# Substitutions in a minibinder against the major tail protein

Target, the major tail protein (possibly a single domain of it): MRYQRYQRHSRHRRYVRHERHGSDATPKAKIKTVGKVQYSADGESGWQDTIPEGLMKVSTPLTFYIRAKEVDPEDDGSYIYKFEIATGTGDALSLQNTDVNKAKISGTAPEGMLSKTFSVNCTVEDSYGTEVTGTALTQAWSAASEA

Starting binder, a helical design of 94 residues: MSEEEELREAVRELAREFVEETGVASSEEEAERFIENVLASVDKAKKRLEKRKKKYSPEEILEIVGKPLEKNKDNPAQQAFNLALGILHELAQQ

The predicted pose of the binder on its target:
């Protein structure tokens, strides 16, 4: 009997064949999670529910990190974590995932952001395809520092 | 070769085959970064498998590996972590 594990077509088909369309039903139980967004200056520690006041300065290079506060021990790896900066609240900022549920935010926002409120949320999709959006992370934009 | 080094080599080989067969990376540089992300995910994926009380079914593994490729193309870190789960699960079946 041939060893099917190394045959390219069999292996490729196992992982790629999941693209069959038209079947959204899964027999899995719904898995609960919380997508509350947290802030960190370095992406490793000091996770908190607020962005420090005055951090979000227009016309100023900015880098910080966010995560979805994960708590569901029953997440079997099927959850999808999507971060979204609310339209018009973070112009010229980029968002790049650094882990399943973490991302780096960086860039230099234009002065037109002054007096607006930055907002980023995370939508978590469970194994049933049910989406839950956690508490957003927000902070007002402020003027660039003088000097 | 230590058991840890042997595992790491097996994961690298399988991740490379996955990239070549699926085209998940659009350049050689992207492919290497993706494979490094898979390798960096191994310890966390092992802990996830150890915490799980039931074995994954074949269908669950296909969903775990495939779903981020279709639904979360902008998060290669998740794609890599979920592939590490699938690879470790497959290796444990041996």
């Amino acid at each position: 009997m041939r060893y099917q594990r190394y045959q390219r077509h069999s292996r490729h088909r196992r992982y790629v064949r999941h693209e069959r369309h038209g079947s959204d039903a899964t027999p899995k139980a719904k898995i609960k999670t919380v997508g509350k967004v947290q802030y960190s200056a370095d992406g490793e520690s000091g996770w908190q529910d607020t962005i420090p006041e005055g951090l979000m300065k227009v016309s100023t290079p900015l880098t910080f990190y966010i995560r979805a506060k994960e708590v569901d021990p029953e997440d079997d790896g099927s959850y999808i974590y999507k971060f979204e900066i609310a339209t018009g609240t973070g112009d010229a900022l980029s968002l790049q995932n650094t882990d399943v549920n973490k991302a780096k935010i960086s860039g230099t926002a234009p002065e037109g952001m002054l007096s607006k409120t930055f907002s980023v949320n995370c939508t978590v999709e469970d194994s049933y395809g049910t989406e839950v959006t956690g508490t957003a992370l927000t902070q007002a934009w402020s003027a660039a520092s003088e000097a | 070769m230590s058991e840890e080094e042997e595992l790491r080599e097996a994961v690298r080989e399988l991740a490379r085959e996955f990239v070549e067969e699926t085209g998940v990376a659009s350049s050689e540089e992207e492919a290497e970064r993706f494979i490094e992300n898979v390798l960096a995910s191994v310890d966390k994926a092992k802990k996830r498998l150890e915490k799980r009380k039931k074995k994954y079914s074949p269908e669950e593994i296909l969903e775990i590996v495939g779903k981020p490729l279709e639904k979360n193309k902008d998060n290669p870190a998740q794609q890599a972590f979920n592939l590490a789960l699938g690879i470790l699960h497959e290796l444990a079946q041996q």

The starting binder lay across the target strand I80–K82 and the loop leading into it. Binder P68, K71, N72 and Q78 packed or hydrogen bonded along this stretch, while N75, A77 and F81 met target N97, D99 and V100. Helix 1, with parts of helices 3 and 4, also touched the target's arginine-rich N-terminal segment.

All structures and changes in binding described here were computed, not measured. Each step was compared with the reference, the best design up to that point. Residues belong to the binder unless assigned to the target.

## Step 1: K73P/E90A

K73P/E90A improved predicted binding. E90, in helix 4, had formed salt bridges with target R5 and R14, which alanine could not keep. Loop position 73 made no stable contact as either residue, although proline may have stiffened the loop. The binder shifted, bringing I64 against target D76 and releasing E17, F18 and L62 from the target's N-terminal segment. Those contacts were evidently dispensable, but the gain could not be assigned to either substitution. The pair entered the reference.

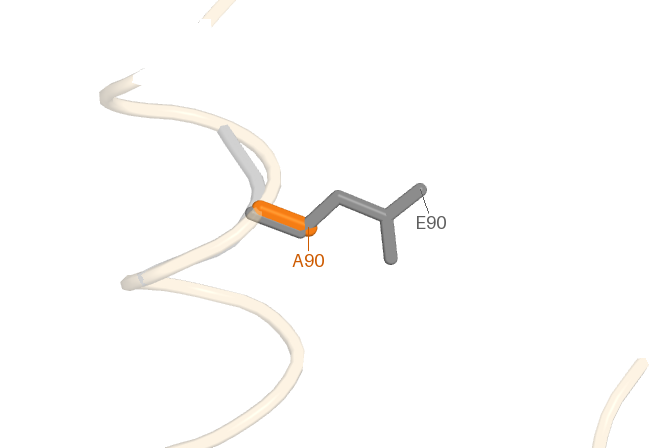
E90A, with the old binder laid onto the new pose and no target residue in range; close-ups show the old side chain in gray, the new in orange and target residues in blue. Throughout, dashed lines are the polar contacts of just the one model drawn; a bond that most other predictions lack is treated as absent in the text.

## Step 2: E17G

E17G was expected to enhance affinity. The helix 1 glutamate had only grazed target R5 and Y6, and glycine made no lasting contact. The pose moved, and I64 left target D76. These contacts did not explain the gain, particularly as glycine usually destabilizes helices. G17 was carried forward.

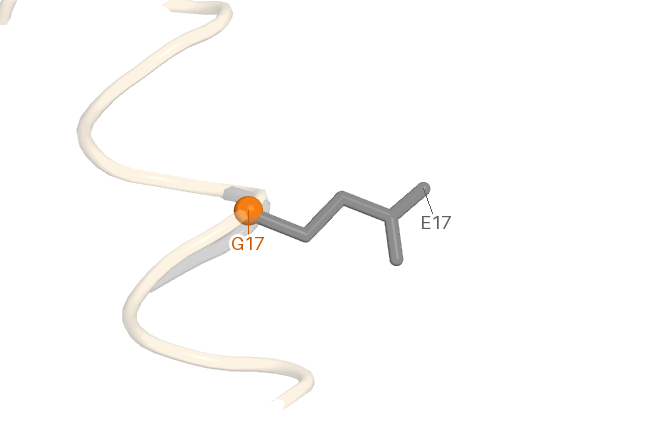
E17G, with the old binder laid onto the new pose and no target residue in range.

## Step 3: K51R

With K51R, the binder was predicted to bind more weakly. The lysine in helix 2 had no stable partner, whereas arginine brushed target P73 and D75 in a shifted pose. The bulkier guanidinium group reached this acidic loop without forming a salt bridge and may have disturbed the fit. K51 was retained.

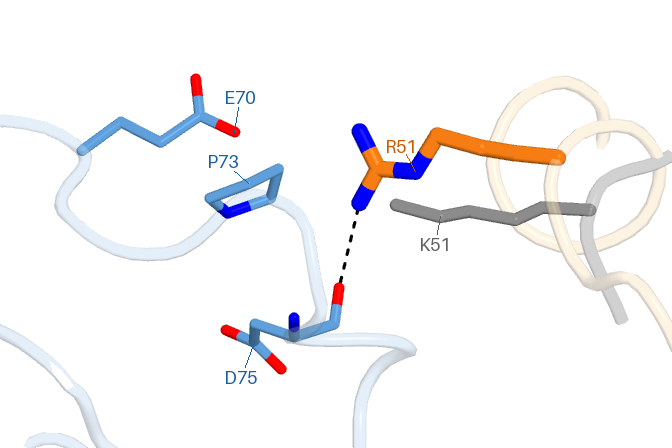
K51R beside target E70, P73 and D75.

## Step 4: E59M

E59M reduced predicted binding. The helix 3 glutamate had made no steady contact, and methionine only skimmed target S10. As the binder moved, I64 regained target D76, but R48 lost a hydrogen bond to the backbone of target D75. The added hydrophobic surface apparently found little to pack against. The reference stood.

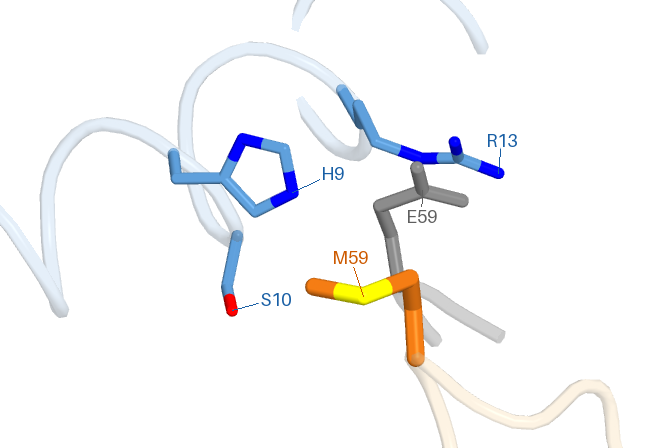
E59M near target H9, S10 and R13.

## Step 5: K51R/E70D

K51R/E70D was predicted to impair binding severely. Neither K51 nor E70, in helix 3, had engaged the target consistently, and the variant could not be placed reliably. Because K51R alone had done less harm, the shorter, less helix-favoring aspartate may have added to the loss. Both substitutions were dropped.

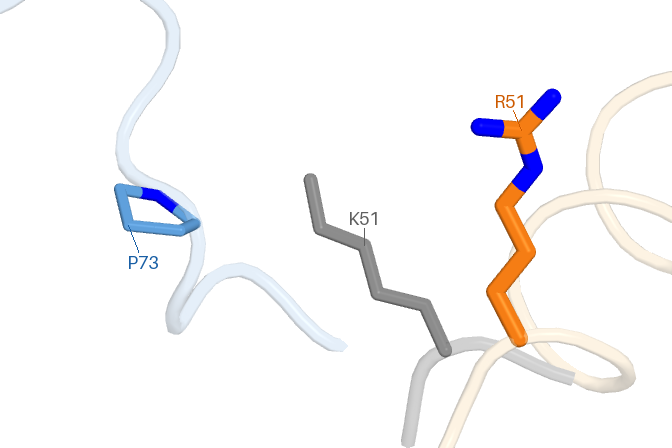
K51R near target P73, with the variant laid onto the earlier pose.

## Step 6: E59K

E59K was expected to reduce affinity. Neither side chain held a target contact, but the pose shifted, separating R48 from target D75 and Y56 from target D76. Methionine and lysine had now both removed the negative charge and cost the R48 hydrogen bond, suggesting that glutamate indirectly supported the pose. E59 stayed.

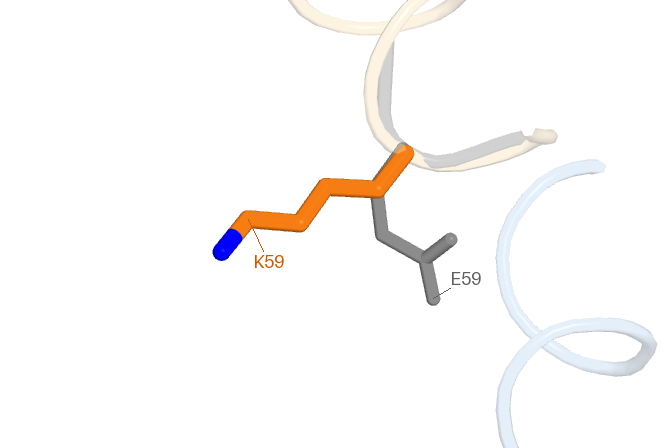
E59K, with the old binder laid onto the new pose and no target residue in range.

## Step 7: Y56L

Predicted binding was reduced by Y56L. The tyrosine, in the loop between helices 2 and 3, had packed against and hydrogen bonded to target D76. Leucine, whose side chain cannot hydrogen bond, lost both interactions, and the binder moved. A purely hydrophobic group seemed poorly suited to this acidic neighborhood, and Y56 was kept.

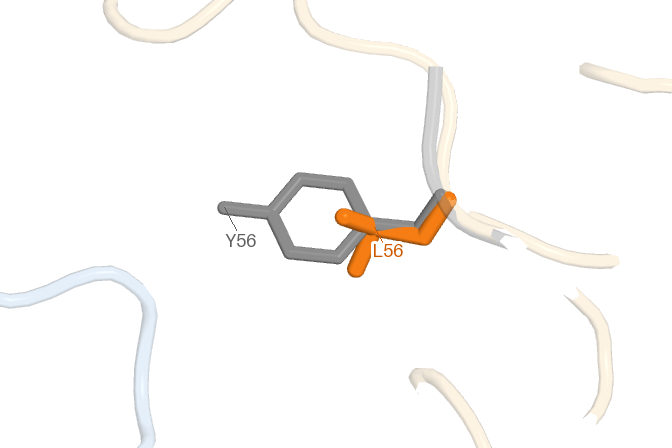
Y56L, with the old binder laid onto the new pose and no target residue in range.

## Step 8: N75H

The N75H variant was predicted to bind much more weakly. N75, in the loop before helix 4, had rested on target N97 and hydrogen bonded to the backbone of target V100. Histidine yielded no dependable pose. Its larger ring probably could not reproduce the geometry of the compact amide, so asparagine remained.

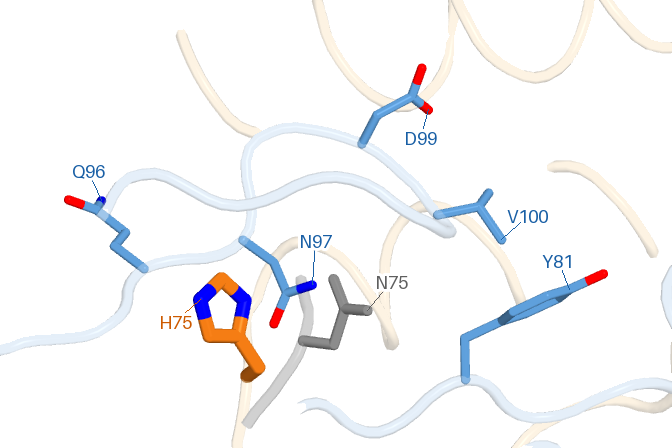
N75H among target Y81, Q96, N97, D99 and V100, with the variant laid onto the earlier pose.

## Step 9: E21K/V38I

For E21K/V38I, predicted binding was improved. Position 21, in helix 1, had no stable contact as either residue. In helix 2, I38 lightly touched target D99, where valine had made no steady contact.

The larger changes lay elsewhere. In a new pose, E30 formed a salt bridge with target K104, and R33 packed against and paired with target E44. Meanwhile K44 lost its salt bridge with target D99, and K67 left target I80 and D126. The new charge pairs on helix 2 plausibly outweighed these losses, although neither substitution was tested alone. Both joined the reference.

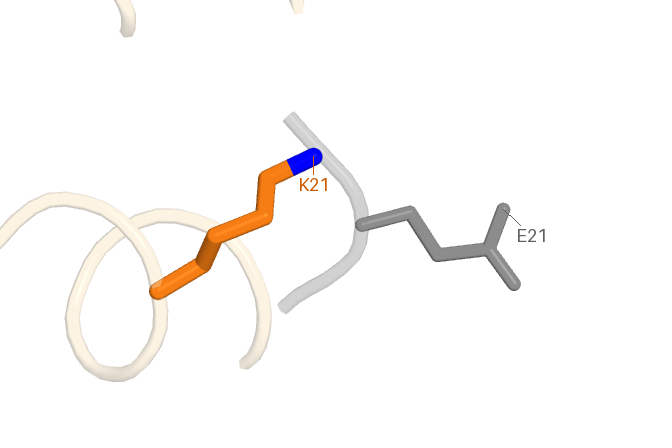
E21K, with the old binder laid onto the new pose and no target residue in range.

## Step 10: E30Q/E60D

E30Q/E60D greatly reduced predicted binding. Neutral glutamine lost the E30 salt bridge with target K104, while position 60, in helix 3, had no steady partner before or after. The binder shifted, withdrawing R33 from target E44 and F34 from target T98, as K44 returned to target D99 and K67 to target I80. This largely reversed the previous rearrangement, consistent with an anchoring role for E30, though E60D may also have contributed. Neither was kept.

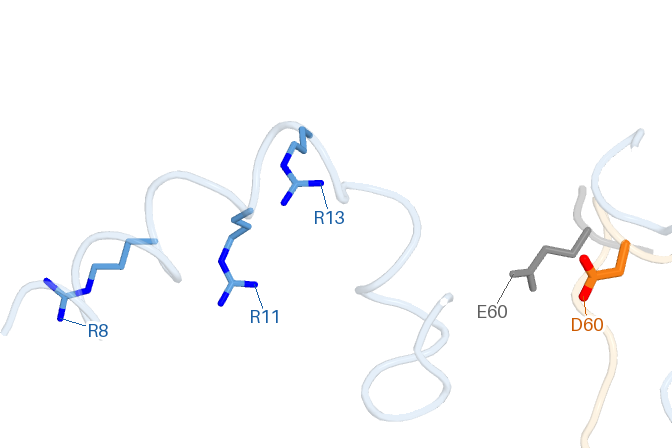
E60D near target R8, R11 and R13.

## Step 11: S41P/F81K

S41P/F81K was expected to reduce affinity sharply. S41, in helix 2, had lightly touched target D99, and F81, in helix 4, had packed on target S78 and V100. No reliable complex was obtained for the variant. Proline could have broken the helix, and lysine put a charge in place of an aromatic packing surface. Either might account for the loss, and both were discarded.

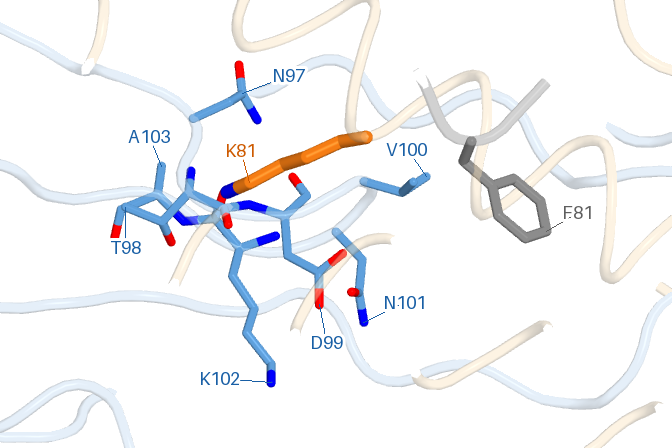
F81K beside target N97–A103, with the variant laid onto the earlier pose.

## Step 12: T22F

With T22F, the design was predicted to bind more tightly. Neither residue at this helix 1 position held a target contact. Elsewhere, R52 gained a salt bridge with target E74, and Q78 a hydrogen bond to the backbone of target Y81. R52 gave up a hydrogen bond to target P73, K44 a salt bridge with target E70, and K71 its packing on target E125. The ring may have altered packing within the binder, but the contacts did not establish a cause. F22 was adopted.

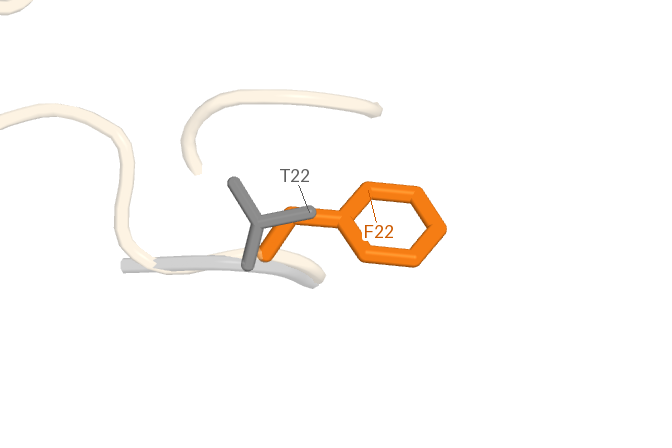
T22F, with no target residue in range.

## Step 13: R48E

R48E was predicted to impair binding strongly. The helix 2 arginine had lain loosely against target V71, D72, P73 and D75, and the glutamate variant had no trustworthy pose. Charge reversal probably turned attraction to this acidic loop into repulsion, which could matter even without close contact. R48 was retained.

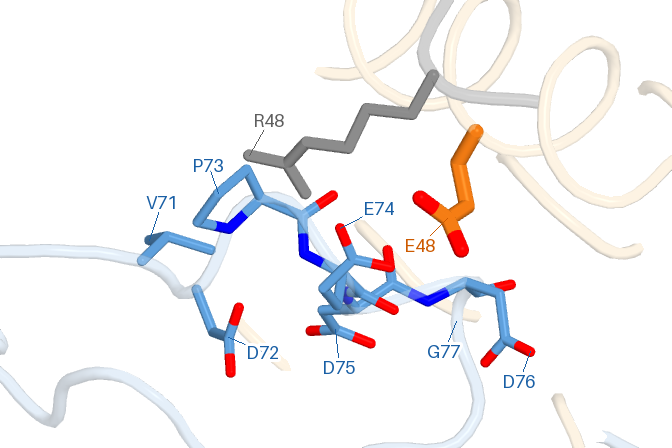
R48E facing target V71–G77, with the variant laid onto the earlier pose.

## Step 14: E60L

Predicted binding fell steeply with E60L. Neither residue contacted the target steadily, yet the binder moved. The backbones of G23 and V24 lost hydrogen bonds to target Q96, and E30 parted from target K104, while K44 regained target D99. Both variants altered at position 60 had thus lost the K104 salt bridge, although no direct contact explained this position's influence. The reference was unchanged.

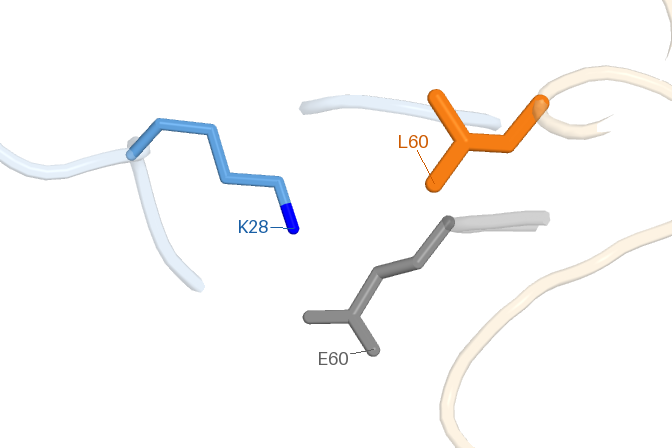
E60L near target K28, with the old binder laid onto the new pose.

## Step 15: Y56L

Y56L, applied to the updated reference, was predicted to bind far more weakly. Tyrosine now only grazed target D76, and leucine again made no stable contact. In the shifted pose, R52 lost its packing and salt bridge with target D76, and G23 its hydrogen bond to target Q96. K44 gained target E70, and K67 gained target I80 and E125, apparently without compensating. Y56 again stayed.

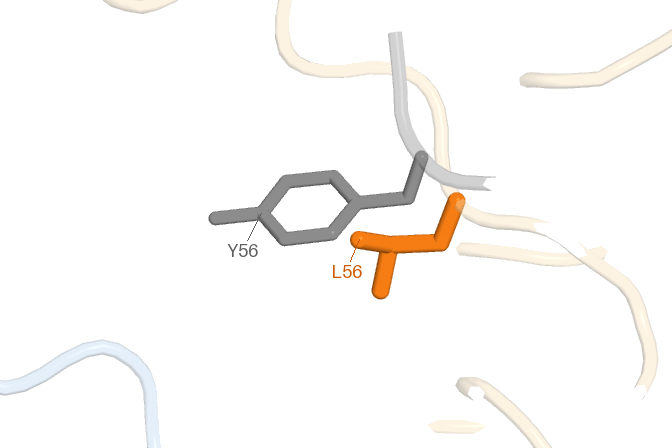
Y56L, with the old binder laid onto the new pose and no target residue in range.

## Step 16: A25D

A25D was expected to reduce affinity. Both residues, in the loop after helix 1, touched target Q96 only lightly, but aspartate may have distorted that loop, since G23 and V24 lost their backbone hydrogen bonds to target Q96. R52 also left target E74. New contacts from K44 to target E70, and from L49 and Y56 to target D76, did not offset this. Alanine was kept.

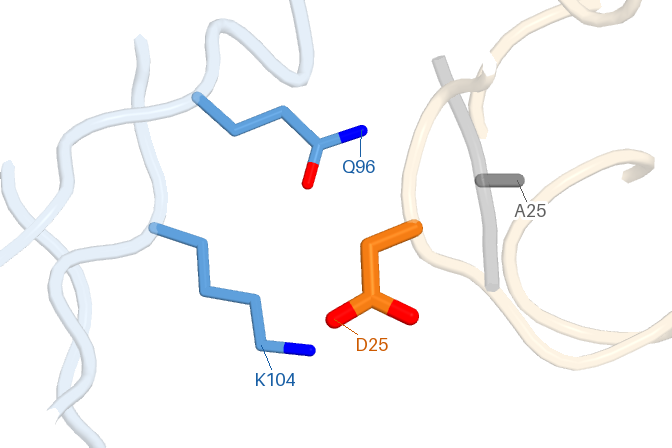
A25D beside target Q96 and K104.

## Step 17: Y56Q

Y56Q left predicted binding essentially unchanged. Glutamine lost the faint contact with target D76, and R52 lost its salt bridge with target E74. The aromatic ring was therefore not required in this reference. Set against leucine, the result suggested that a polar group helped preserve the pose. The reference kept Y56.

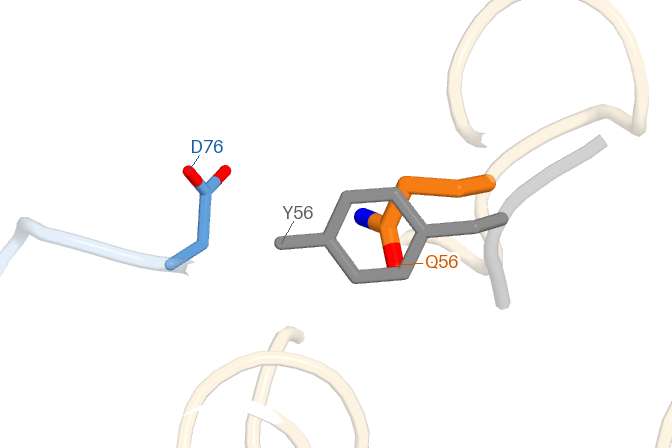
Y56Q near target D76.

## Final design

The best design overall was the reference established in step 12, carrying E17G/E21K/T22F/V38I/K73P/E90A. Its predicted binding was greatly improved over the start, and its interface was modelled with confidence.

Final binder: MSEEEELREAVRELARGFVEKFGVASSEEEAERFIENILASVDKAKKRLEKRKKKYSPEEILEIVGKPLEKNPDNPAQQAFNLALGILHALAQQ

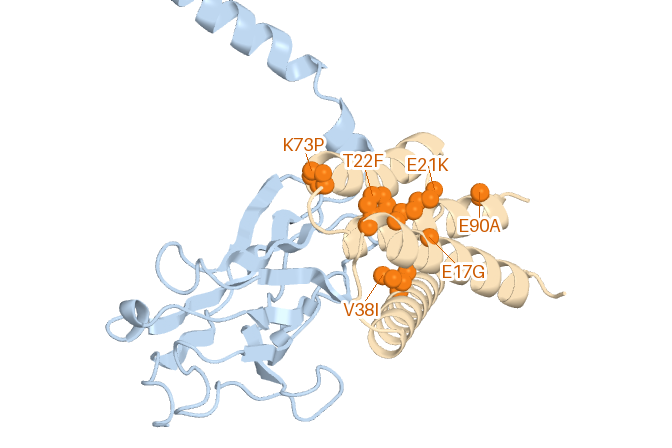
The final complex, with the target in pale blue, the binder in pale orange and side chains that differ from the start as orange spheres.

## What the predictions favored

The favored interface centered on target G77–K82 and N97–V100. I64, P68, F81 and L85 supplied nonpolar packing across target G77, S78, I80 and V100. The amides of N72, N75, Q78 and N82 hydrogen bonded to the target backbone, and K71 paired with target E125. Most of these positions were not varied, but position 75 favored compact asparagine over histidine.

Around this center, the predictions favored complementary charges on helix 2: acidic E30 opposite target K104, basic R33 opposite target E44, and basic R48 and R52 beside the acidic target loop D72–D76. F34, N37 and S41 engaged target T98 and D99, and the G23–V24 backbone bonded to target Q96. Contacts with the target's N-terminal segment were expendable. None of the retained substitutions made a firm target contact, so their benefit appeared to be indirect.

The predictions argued against an acid at 48 or 25, arginine at 51, and leucine at 56, where tyrosine or glutamine served. They also disfavored replacing the glutamates at 59 and 60, despite their lack of steady contacts. E30Q, E70D, S41P and F81K appeared only in pairs that sharply reduced predicted binding, so their individual costs remained unresolved.